Designing a helical minibinder against a single-stranded DNA-binding protein

The site on this single-stranded DNA-binding protein from Erysipelotrichia poses a problem of mixed chemistry. Its strands display aliphatic and aromatic side chains beside positively charged ones, so a binder must cover a greasy surface while leaving the nearby polar groups with partners or access to water.

Target sequence: MISTITILGKALDPIKNFEQFRHVEIESREPFEEKSFYSKIPVMYWDRSKGNNPLLNIPTGCLMVIFGRLERHPQLGLYVLAEQIRHFPSNLEK

Starting binder sequence: SSERRRLMERLLNIVSAFFAGNISKEEMIRELREVAAEMSDERARRRFRRAAERLRKAKTRDEIEDEIIEAISAVLQMQ

Structure prediction before any mutation:
């Protein structure tokens, strides 16, 4: 493996028919257009020990940071294989 | 790089503490300024400090998240 990927985004729902994968929504900002657009990145987490998938238990909409590597799925194309996930709970109004 | 990894971990701990409600926004900004002081890459440090400064005026969760994204991006930019 020759990639190191760090992404910051929000958890979307699991991908239909590929339910071990979630999309992660990344905000991109064009430097010359001063506007945002969003991209959806397929992400999977692999746990060798028992197939536990902490990616799937993060609520939709949660901000998270994913450290991983770029991999290829025969149908989904490029995706991020997460090696470490941090998510941020919200307590701002309490 | 080991500096980038170390500062990233420290940054994420600060941000997690803020979203968990364990520190205030003012405390987070103070901690982020300390992180900036340790950054050896001048361009990344300036970008990081600007994000920390803009957090003071950020009011909504989206605005706060935007500046946190900028801070994380600055650490990733370090050489």
């Amino acid at each position: 493996m020759i990639s190191t990927i760090t992404i910051l985004g929000k958890a979307l729902d699991p991908i239909k028919n590929f339910e071990q994968f979630r999309h992660v929504e990344i905000e991109s900002r064009e430097p010359f257009e001063e506007k945002s657009f969003y991209s959806k990145i397929p992400v999977m987490y692999w746990d060798r020990s028992k197939g536990n998938n902490p990616l799937l238990n993060i609520p939709t909409g949660c901000l998270m940071v994913i450290f991983g590597r770029l991999e290829r799925h025969p149908q989904l194309g490029l995706y991020v294989l997460a090696e470490q996930i941090r998510h941020f709970p919200s307590n701002l109004e309490k | 790089s080991s500096e980038r990894r170390r500062l990233m971990e420290r940054l994420l701990n600060i941000v997690s503490a803020f979203f968990a409600g364990n520190i205030s926004k003012e405390e987070m900004i103070r901690e982020l300024r300390e992180v900036a002081a340790e950054m050896s890459d001048e361009r990344a440090r300036r970008r990081f400090r600007r994000a920390a400064e803009r957090l003071r005026k950020a009011k909504t969760r989206d605005e706060i998240e935007d500046e946190i994204i900028e801070a994380i991006s600055a650490v990733l930019q370090m050489q």

The binder initially meets the target with helices 1 and 4. Helix 1 lies over target Val65, Phe67, Arg86 and Phe88 and reaches the loop containing Pro89 and Asn91, while helix 4 covers target Thr6, Leu8, Lys10 and Leu63. Each trial makes one substitution in the baseline, the best design so far. All structures and outcomes here are computed rather than measured, and real binding may differ.

1. Predicted binding deteriorates after binder Asn13 is changed to Trp. In helix 1, the small amide of Asn13 hydrogen-bonds to target Arg86. The Trp variant has no reliable modelled pose, so its contacts cannot be read, but the bulky indole is presumably a poor replacement for a compact hydrogen-bond acceptor.

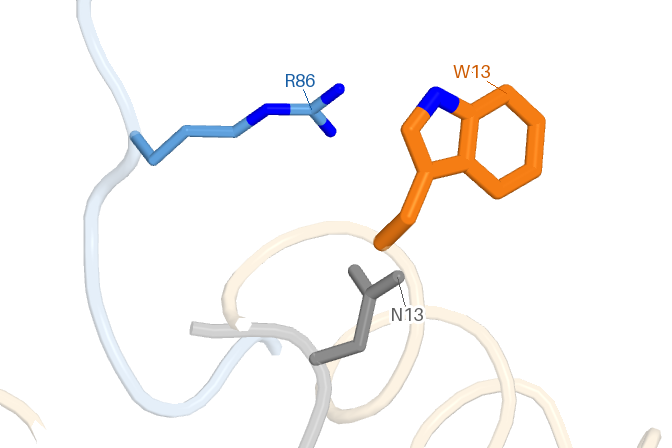
Binder Asn13 to Trp near target Arg86, with the old side chain in gray, the new one in orange and target residues in blue. Only one of the repeated predictions is pictured each time, with dashes for its possible hydrogen bonds; some don't hold up in repeat predictions, and the text doesn't count them.

2. Changing binder Arg61 to Lys has little effect on predicted binding. From helix 4, Arg61 hydrogen-bonds to target Ser90 and rests against both Ser90 and Leu92. Lys keeps only the Leu92 contact, and binder Glu65 leaves target Leu63. These contacts appear dispensable in this design, and the baseline stays unchanged.

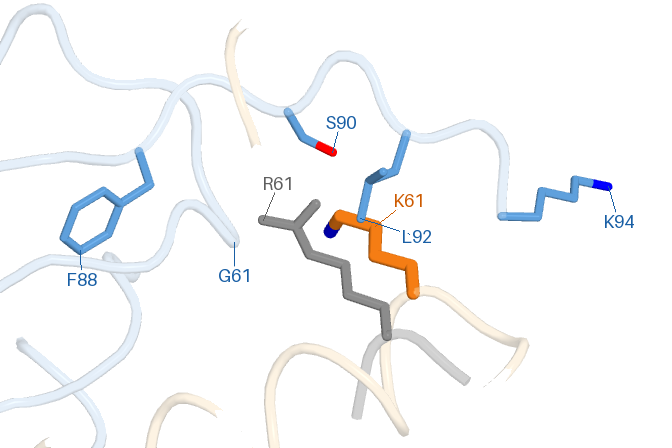
Binder Arg61 to Lys, with target Phe88, Ser90 and Leu92.

3. With binder Leu76 changed to Val, computed binding comes out about equal to the baseline. Leu76, in helix 4, sits against target Thr6, which the shorter Val only grazes. Binder Leu12 also loses contact with target Val65. Close packing on Thr6 seems to contribute little, and Leu is retained.

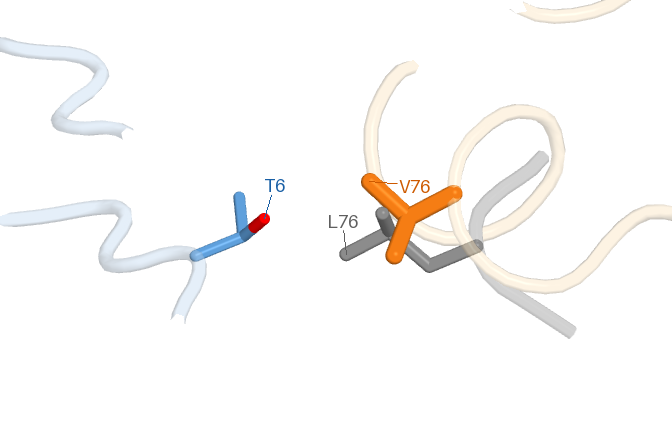
Binder Leu76 to Val, with target Thr6.

4. If binder Glu65 is changed to Asp, the prediction is essentially no change. This helix 4 glutamate forms a salt bridge with target Lys10 and lies against Leu63. Asp, one methylene shorter, does neither and merely brushes target Asn91. Binder Arg61 stops packing against target Ser90, while binder Ile72 gains target Val65, which may offset the losses. Glu is kept.

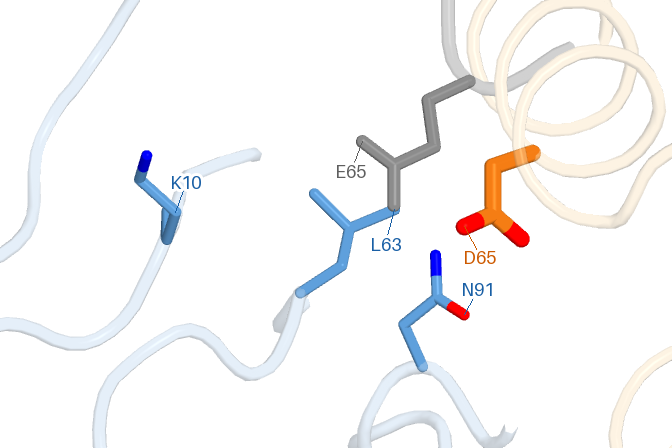
Binder Glu65 to Asp, with target Lys10, Leu63 and Asn91.

5. Changing binder Ala20 to Val is not expected to alter affinity appreciably. Ala20, in helix 1, makes a backbone hydrogen bond with target Asn91. Val loses it and makes only slight contact with target Pro89, so the added bulk finds little to cover. The baseline keeps Ala.

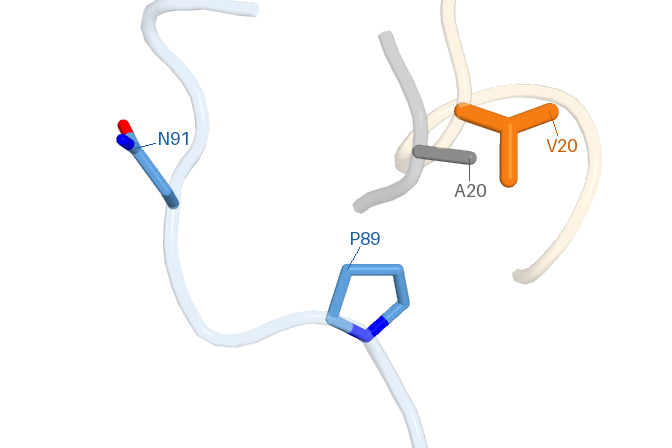
Binder Ala20 to Val, with target Pro89 and Asn91.

6. Predicted binding remains comparable after binder Leu12 is changed to Phe. Leu12 projects from helix 1 among target Val65, Phe67, Arg86 and Phe88. The larger ring keeps these neighbors except Phe67, and the binder shifts. Binder Ile72 gains target Phe88, but binder Met8 leaves target Phe67, and hydrogen bonds from binder Ser16 to target Arg86 and binder Phe19 to target Asn91 disappear. The rearrangement brings no net benefit, so Leu stays.

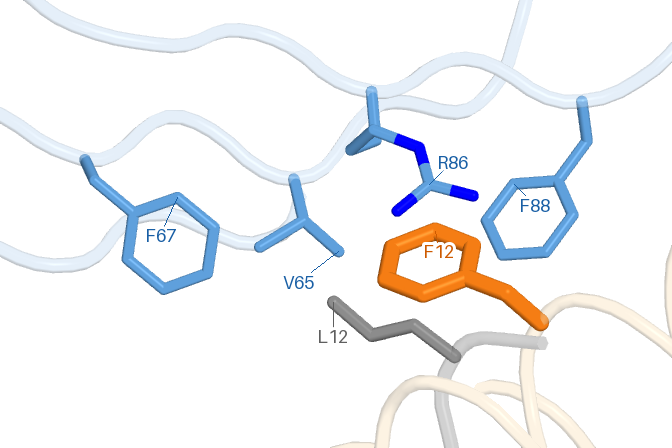
Binder Leu12 to Phe, with target Val65, Phe67, Arg86 and Phe88.

7. Changing binder Ser16 to Pro weakens predicted binding. Ser16 is another hydrogen-bond partner of target Arg86, and the Pro variant cannot be placed with confidence. Proline lacks both the hydroxyl and the backbone NH that sustains a helix, so it probably removes a contact and distorts helix 1 at once.

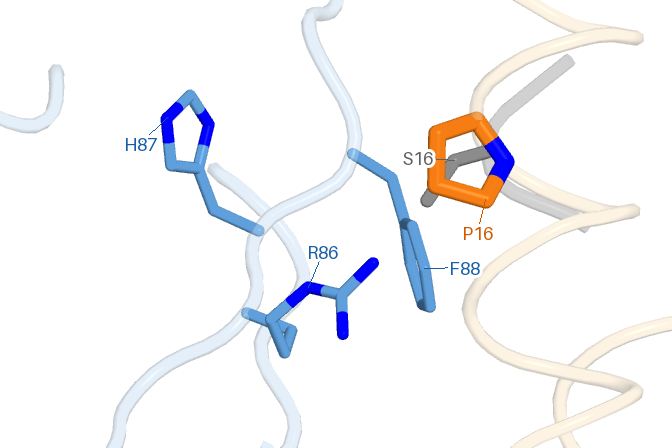
Binder Ser16 to Pro, with target Arg86, His87 and Phe88.

8. With binder Phe19 changed to Tyr, computed binding comes out much stronger, and this variant becomes the baseline. In helix 1, Phe19 lies against target Phe88, Pro89 and Leu92, with a backbone hydrogen bond to Asn91. Tyr keeps only Phe88 and Pro89. Binder Ala20 also releases target Asn91, and binder Glu65 leaves target Leu63. In exchange, binder Arg5 packs against target Phe67 and hydrogen-bonds to Gln84, while binder Ile72 reaches target Val65. The new hydroxyl has no evident partner, so the gain may come indirectly, from better seating on the strands.

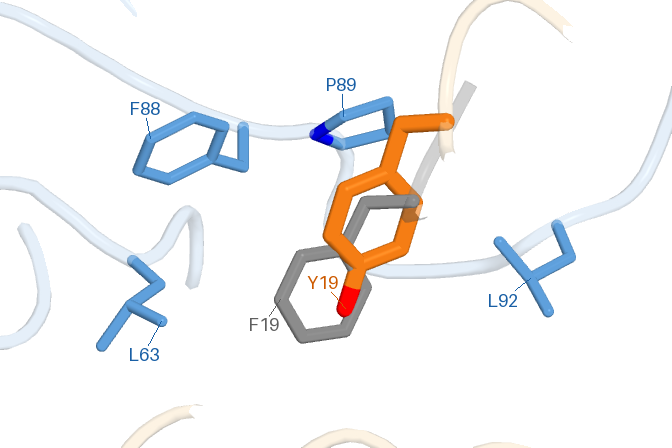
Binder Phe19 to Tyr, with target Leu63, Phe88, Pro89 and Leu92.

9. If binder Leu12 is changed to Phe in this baseline, the prediction is severe impairment. Phe touches target Arg86, His87 and Phe88, but gives up Val65, Phe67 and the backbone hydrogen bond that Leu now makes with Arg86. Binder Arg5 and Met8 both leave target Phe67, and Arg5 loses target Gln84. New contacts of binder Ser16, Ile72 and Leu76 with target Pro89, Phe88 and Val65, respectively, do not compensate. The ring may cost more than in trial 6 because there is now an Arg5 anchor to dislodge.

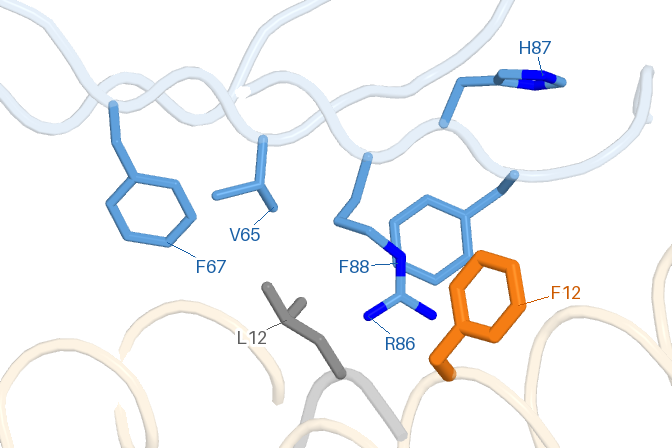
Binder Leu12 to Phe, with target Val65, Phe67, Arg86, His87 and Phe88.

10. Changing binder Asn13 to Thr is expected to reduce affinity sharply. The hydrogen bond to target Arg86 dwindles to a marginal contact. Thr is polar, but it is shorter than Asn and branched close to the backbone. Together with trial 1, this suggests that position 13 needs an acceptor of the proper reach.

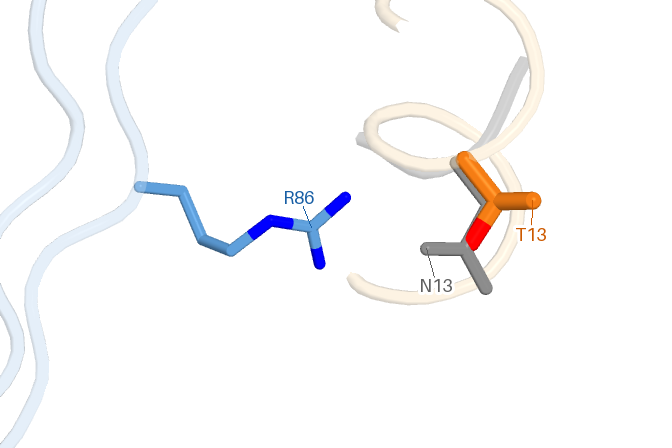
Binder Asn13 to Thr, with target Arg86.

11. Predicted binding deteriorates greatly after binder Glu65 is changed to Asp in the current baseline. The salt bridge to target Lys10 survives. Binder Ser16 gains target Phe88, and binder Tyr19 gains target Ser90 and a backbone hydrogen bond to Asn91. However, binder Arg5 and Met8 leave target Phe67, and Arg5 releases target Gln84. Keeping the salt bridge with a shorter side chain may pull the binder out of position, whereas in trial 4 the bridge simply broke and Arg5 had no hold to lose.

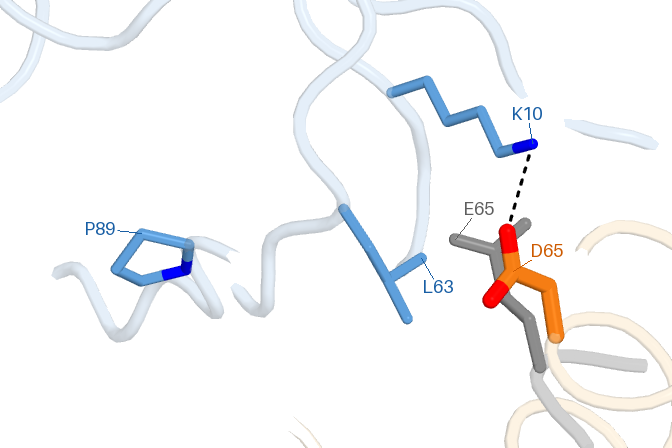
Binder Glu65 to Asp, with target Lys10, Leu63 and Pro89.

12. Changing binder Phe18 to Tyr has little effect on predicted binding. This helix 1 position touched target Leu92 in the starting design, but now neither ring makes a persistent target contact. The added hydroxyl apparently has nothing to engage, and Phe remains.

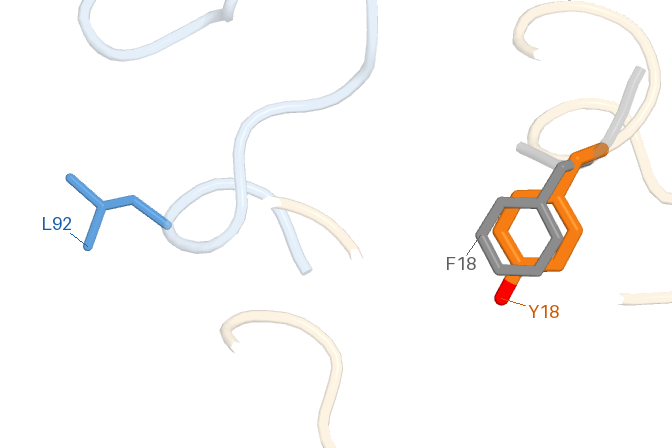
Binder Phe18 to Tyr, with target Leu92.

13. With binder Glu70 changed to Trp, computed binding comes out weaker than for the baseline. Glu70, in helix 4, only skims target Arg29, whereas Trp packs against it. The added contact does not explain the decline, though removing a negative charge near an arginine may contribute.

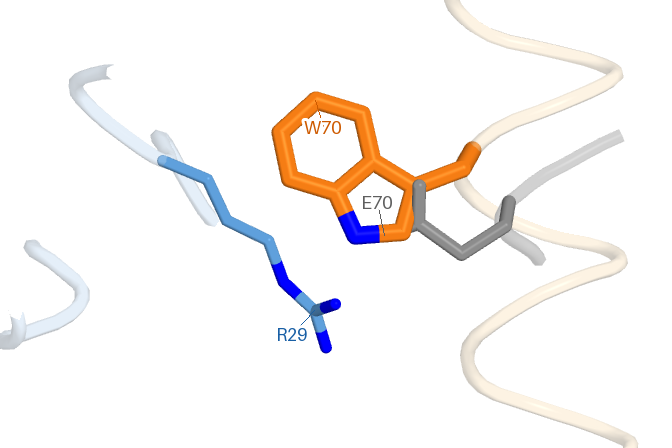
Binder Glu70 to Trp, with target Arg29.

14. If binder Ile72 is changed to Arg, the prediction is severe impairment. Ile72 extends from helix 4 onto target Leu8 and Val65, and the Arg variant has no dependable pose. Burying a long, charged side chain against these nonpolar residues would strip it of water without supplying a partner, which likely accounts for the loss.

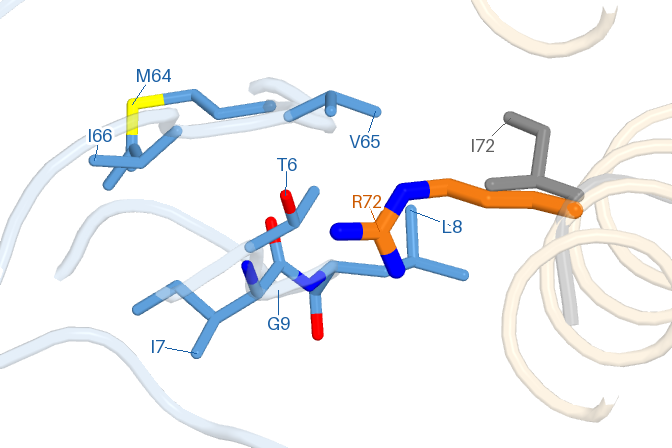
Binder Ile72 to Arg, with the variant laid onto the baseline pose beside target Thr6, Leu8 and Val65.

15. Changing binder Glu9 to Leu is expected to reduce affinity. In helix 1, Glu9 forms a salt bridge with target Arg86, while Leu settles against target Phe67 instead. The hydrophobic contact seems a poor exchange for pairing the arginine's charge.

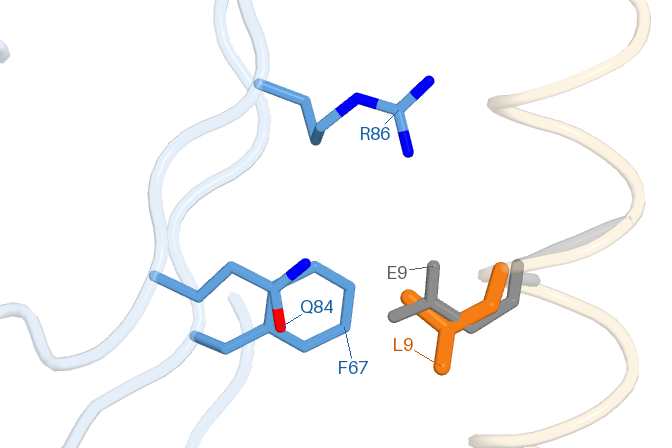
Binder Glu9 to Leu, with target Phe67, Gln84 and Arg86.

16. Predicted binding remains comparable after binder Ile64 is changed to Glu. Neither side chain makes lasting contact with the target from this helix 4 position, which probably explains why a charge is tolerated here but not at binder position 72. The baseline keeps Ile.

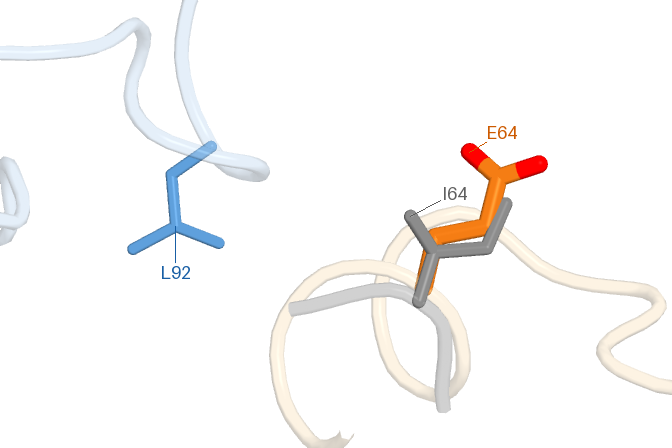
Binder Ile64 to Glu, with target Leu92.

17. Changing binder Arg5 to Tyr weakens predicted binding. Early in helix 1, the flexible Arg both lies against target Phe67 and hydrogen-bonds to Gln84. The stiffer Tyr does neither, retaining just a glancing contact with Gln84. This supports the inference that Arg5 helps anchor the helix.

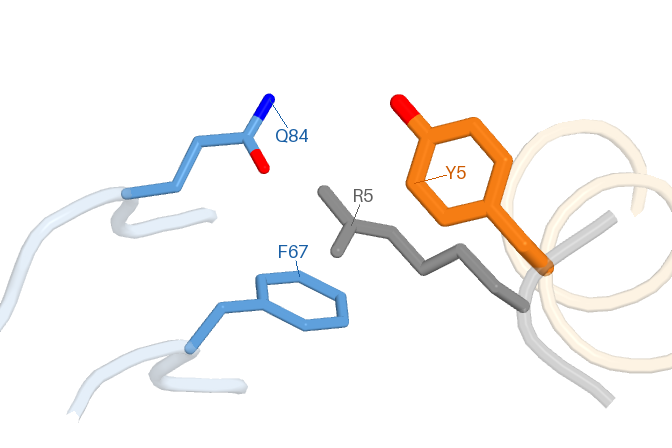
Binder Arg5 to Tyr, with target Phe67 and Gln84.

18. With binder Arg61 changed to Lys, computed binding now comes out stronger, and the substitution joins Tyr19 in the baseline. Arg61 here only rests against target Leu92, while Lys makes a backbone hydrogen bond with target Asn91. The slimmer side chain may let helix 4 meet this loop more closely. No such bond formed in trial 2, so its benefit appears to depend on the seating that accompanies Tyr19.

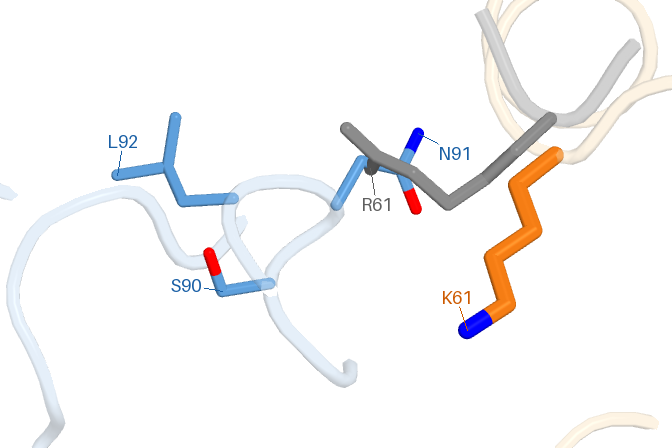
Binder Arg61 to Lys, with target Ser90, Asn91 and Leu92.

19. If binder Arg47 is changed to Tyr, the prediction is essentially no change. Arg47, in helix 3, has no regular target contact. Tyr reaches target Phe32, as do binder Arg43 and Gln77, and binder Glu70 forms a salt bridge with target Arg29. Meanwhile, binder Glu65 loses a hydrogen bond to target Asn91. The wider interface yields no net advantage, and Arg is retained.

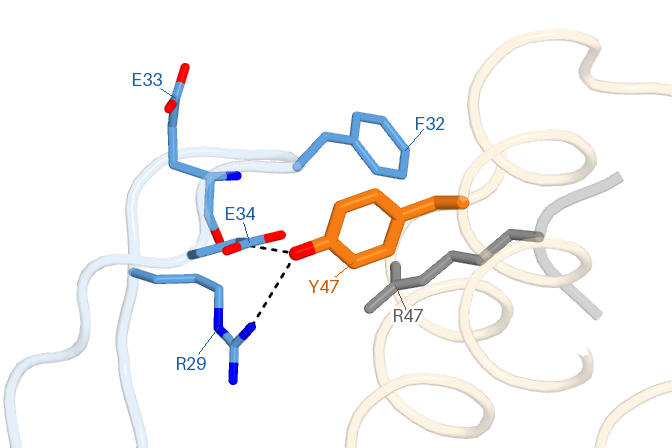
Binder Arg47 to Tyr, with target Arg29, Phe32, Glu33 and Glu34.

The best design overall carries Phe19 to Tyr and Arg61 to Lys. Its interface is modelled with confidence, and it is predicted to bind much better than the starting design.

Final binder sequence: SSERRRLMERLLNIVSAFYAGNISKEEMIRELREVAAEMSDERARRRFRRAAERLRKAKTKDEIEDEIIEAISAVLQMQ

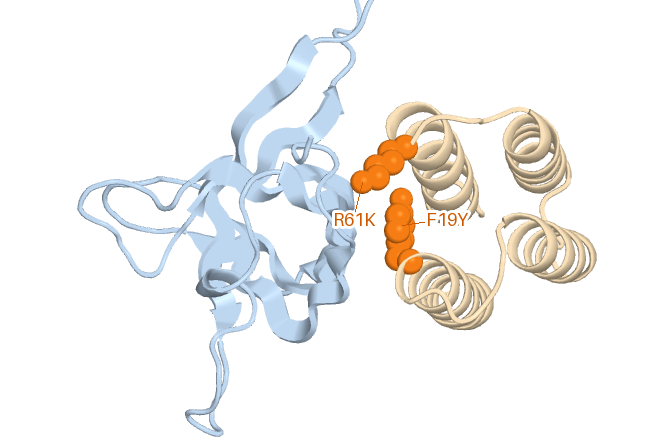
The whole final complex, with the target in pale blue, the binder in pale orange and the side chains that differ from the start as orange spheres.

For this target, the predictions favor a nonpolar core with precisely placed polar partners around it. Binder Leu12 and Ile72 supply aliphatic side chains over target Leu8, Val65, Phe67 and Phe88, accompanied by binder Met8, Val15 and Ile69, which were not varied. Target Arg86 is best served by an acid at binder position 9 and compact hydrogen-bond acceptors at 13 and 16, namely Glu, Asn and Ser. Binder Arg5 holds target Phe67 and Gln84, while binder Tyr19 covers target Phe88 and Pro89. Binder Glu65 has the length to pair with target Lys10 and joins binder Lys61 and Asp62 in hydrogen bonding to target Asn91.

The predictions disfavor a buried charge at binder position 72, proline at 16, Trp or Thr at 13, Tyr at 5, and hydrophobic replacements for the acids at 9 and 70. Once Tyr19 is present, they also disfavor enlarging Leu12 or shortening Glu65. Positions 18, 20, 47, 64 and 76 tolerate the substitutions tried, and extra contacts at the periphery offer no predicted gain by themselves.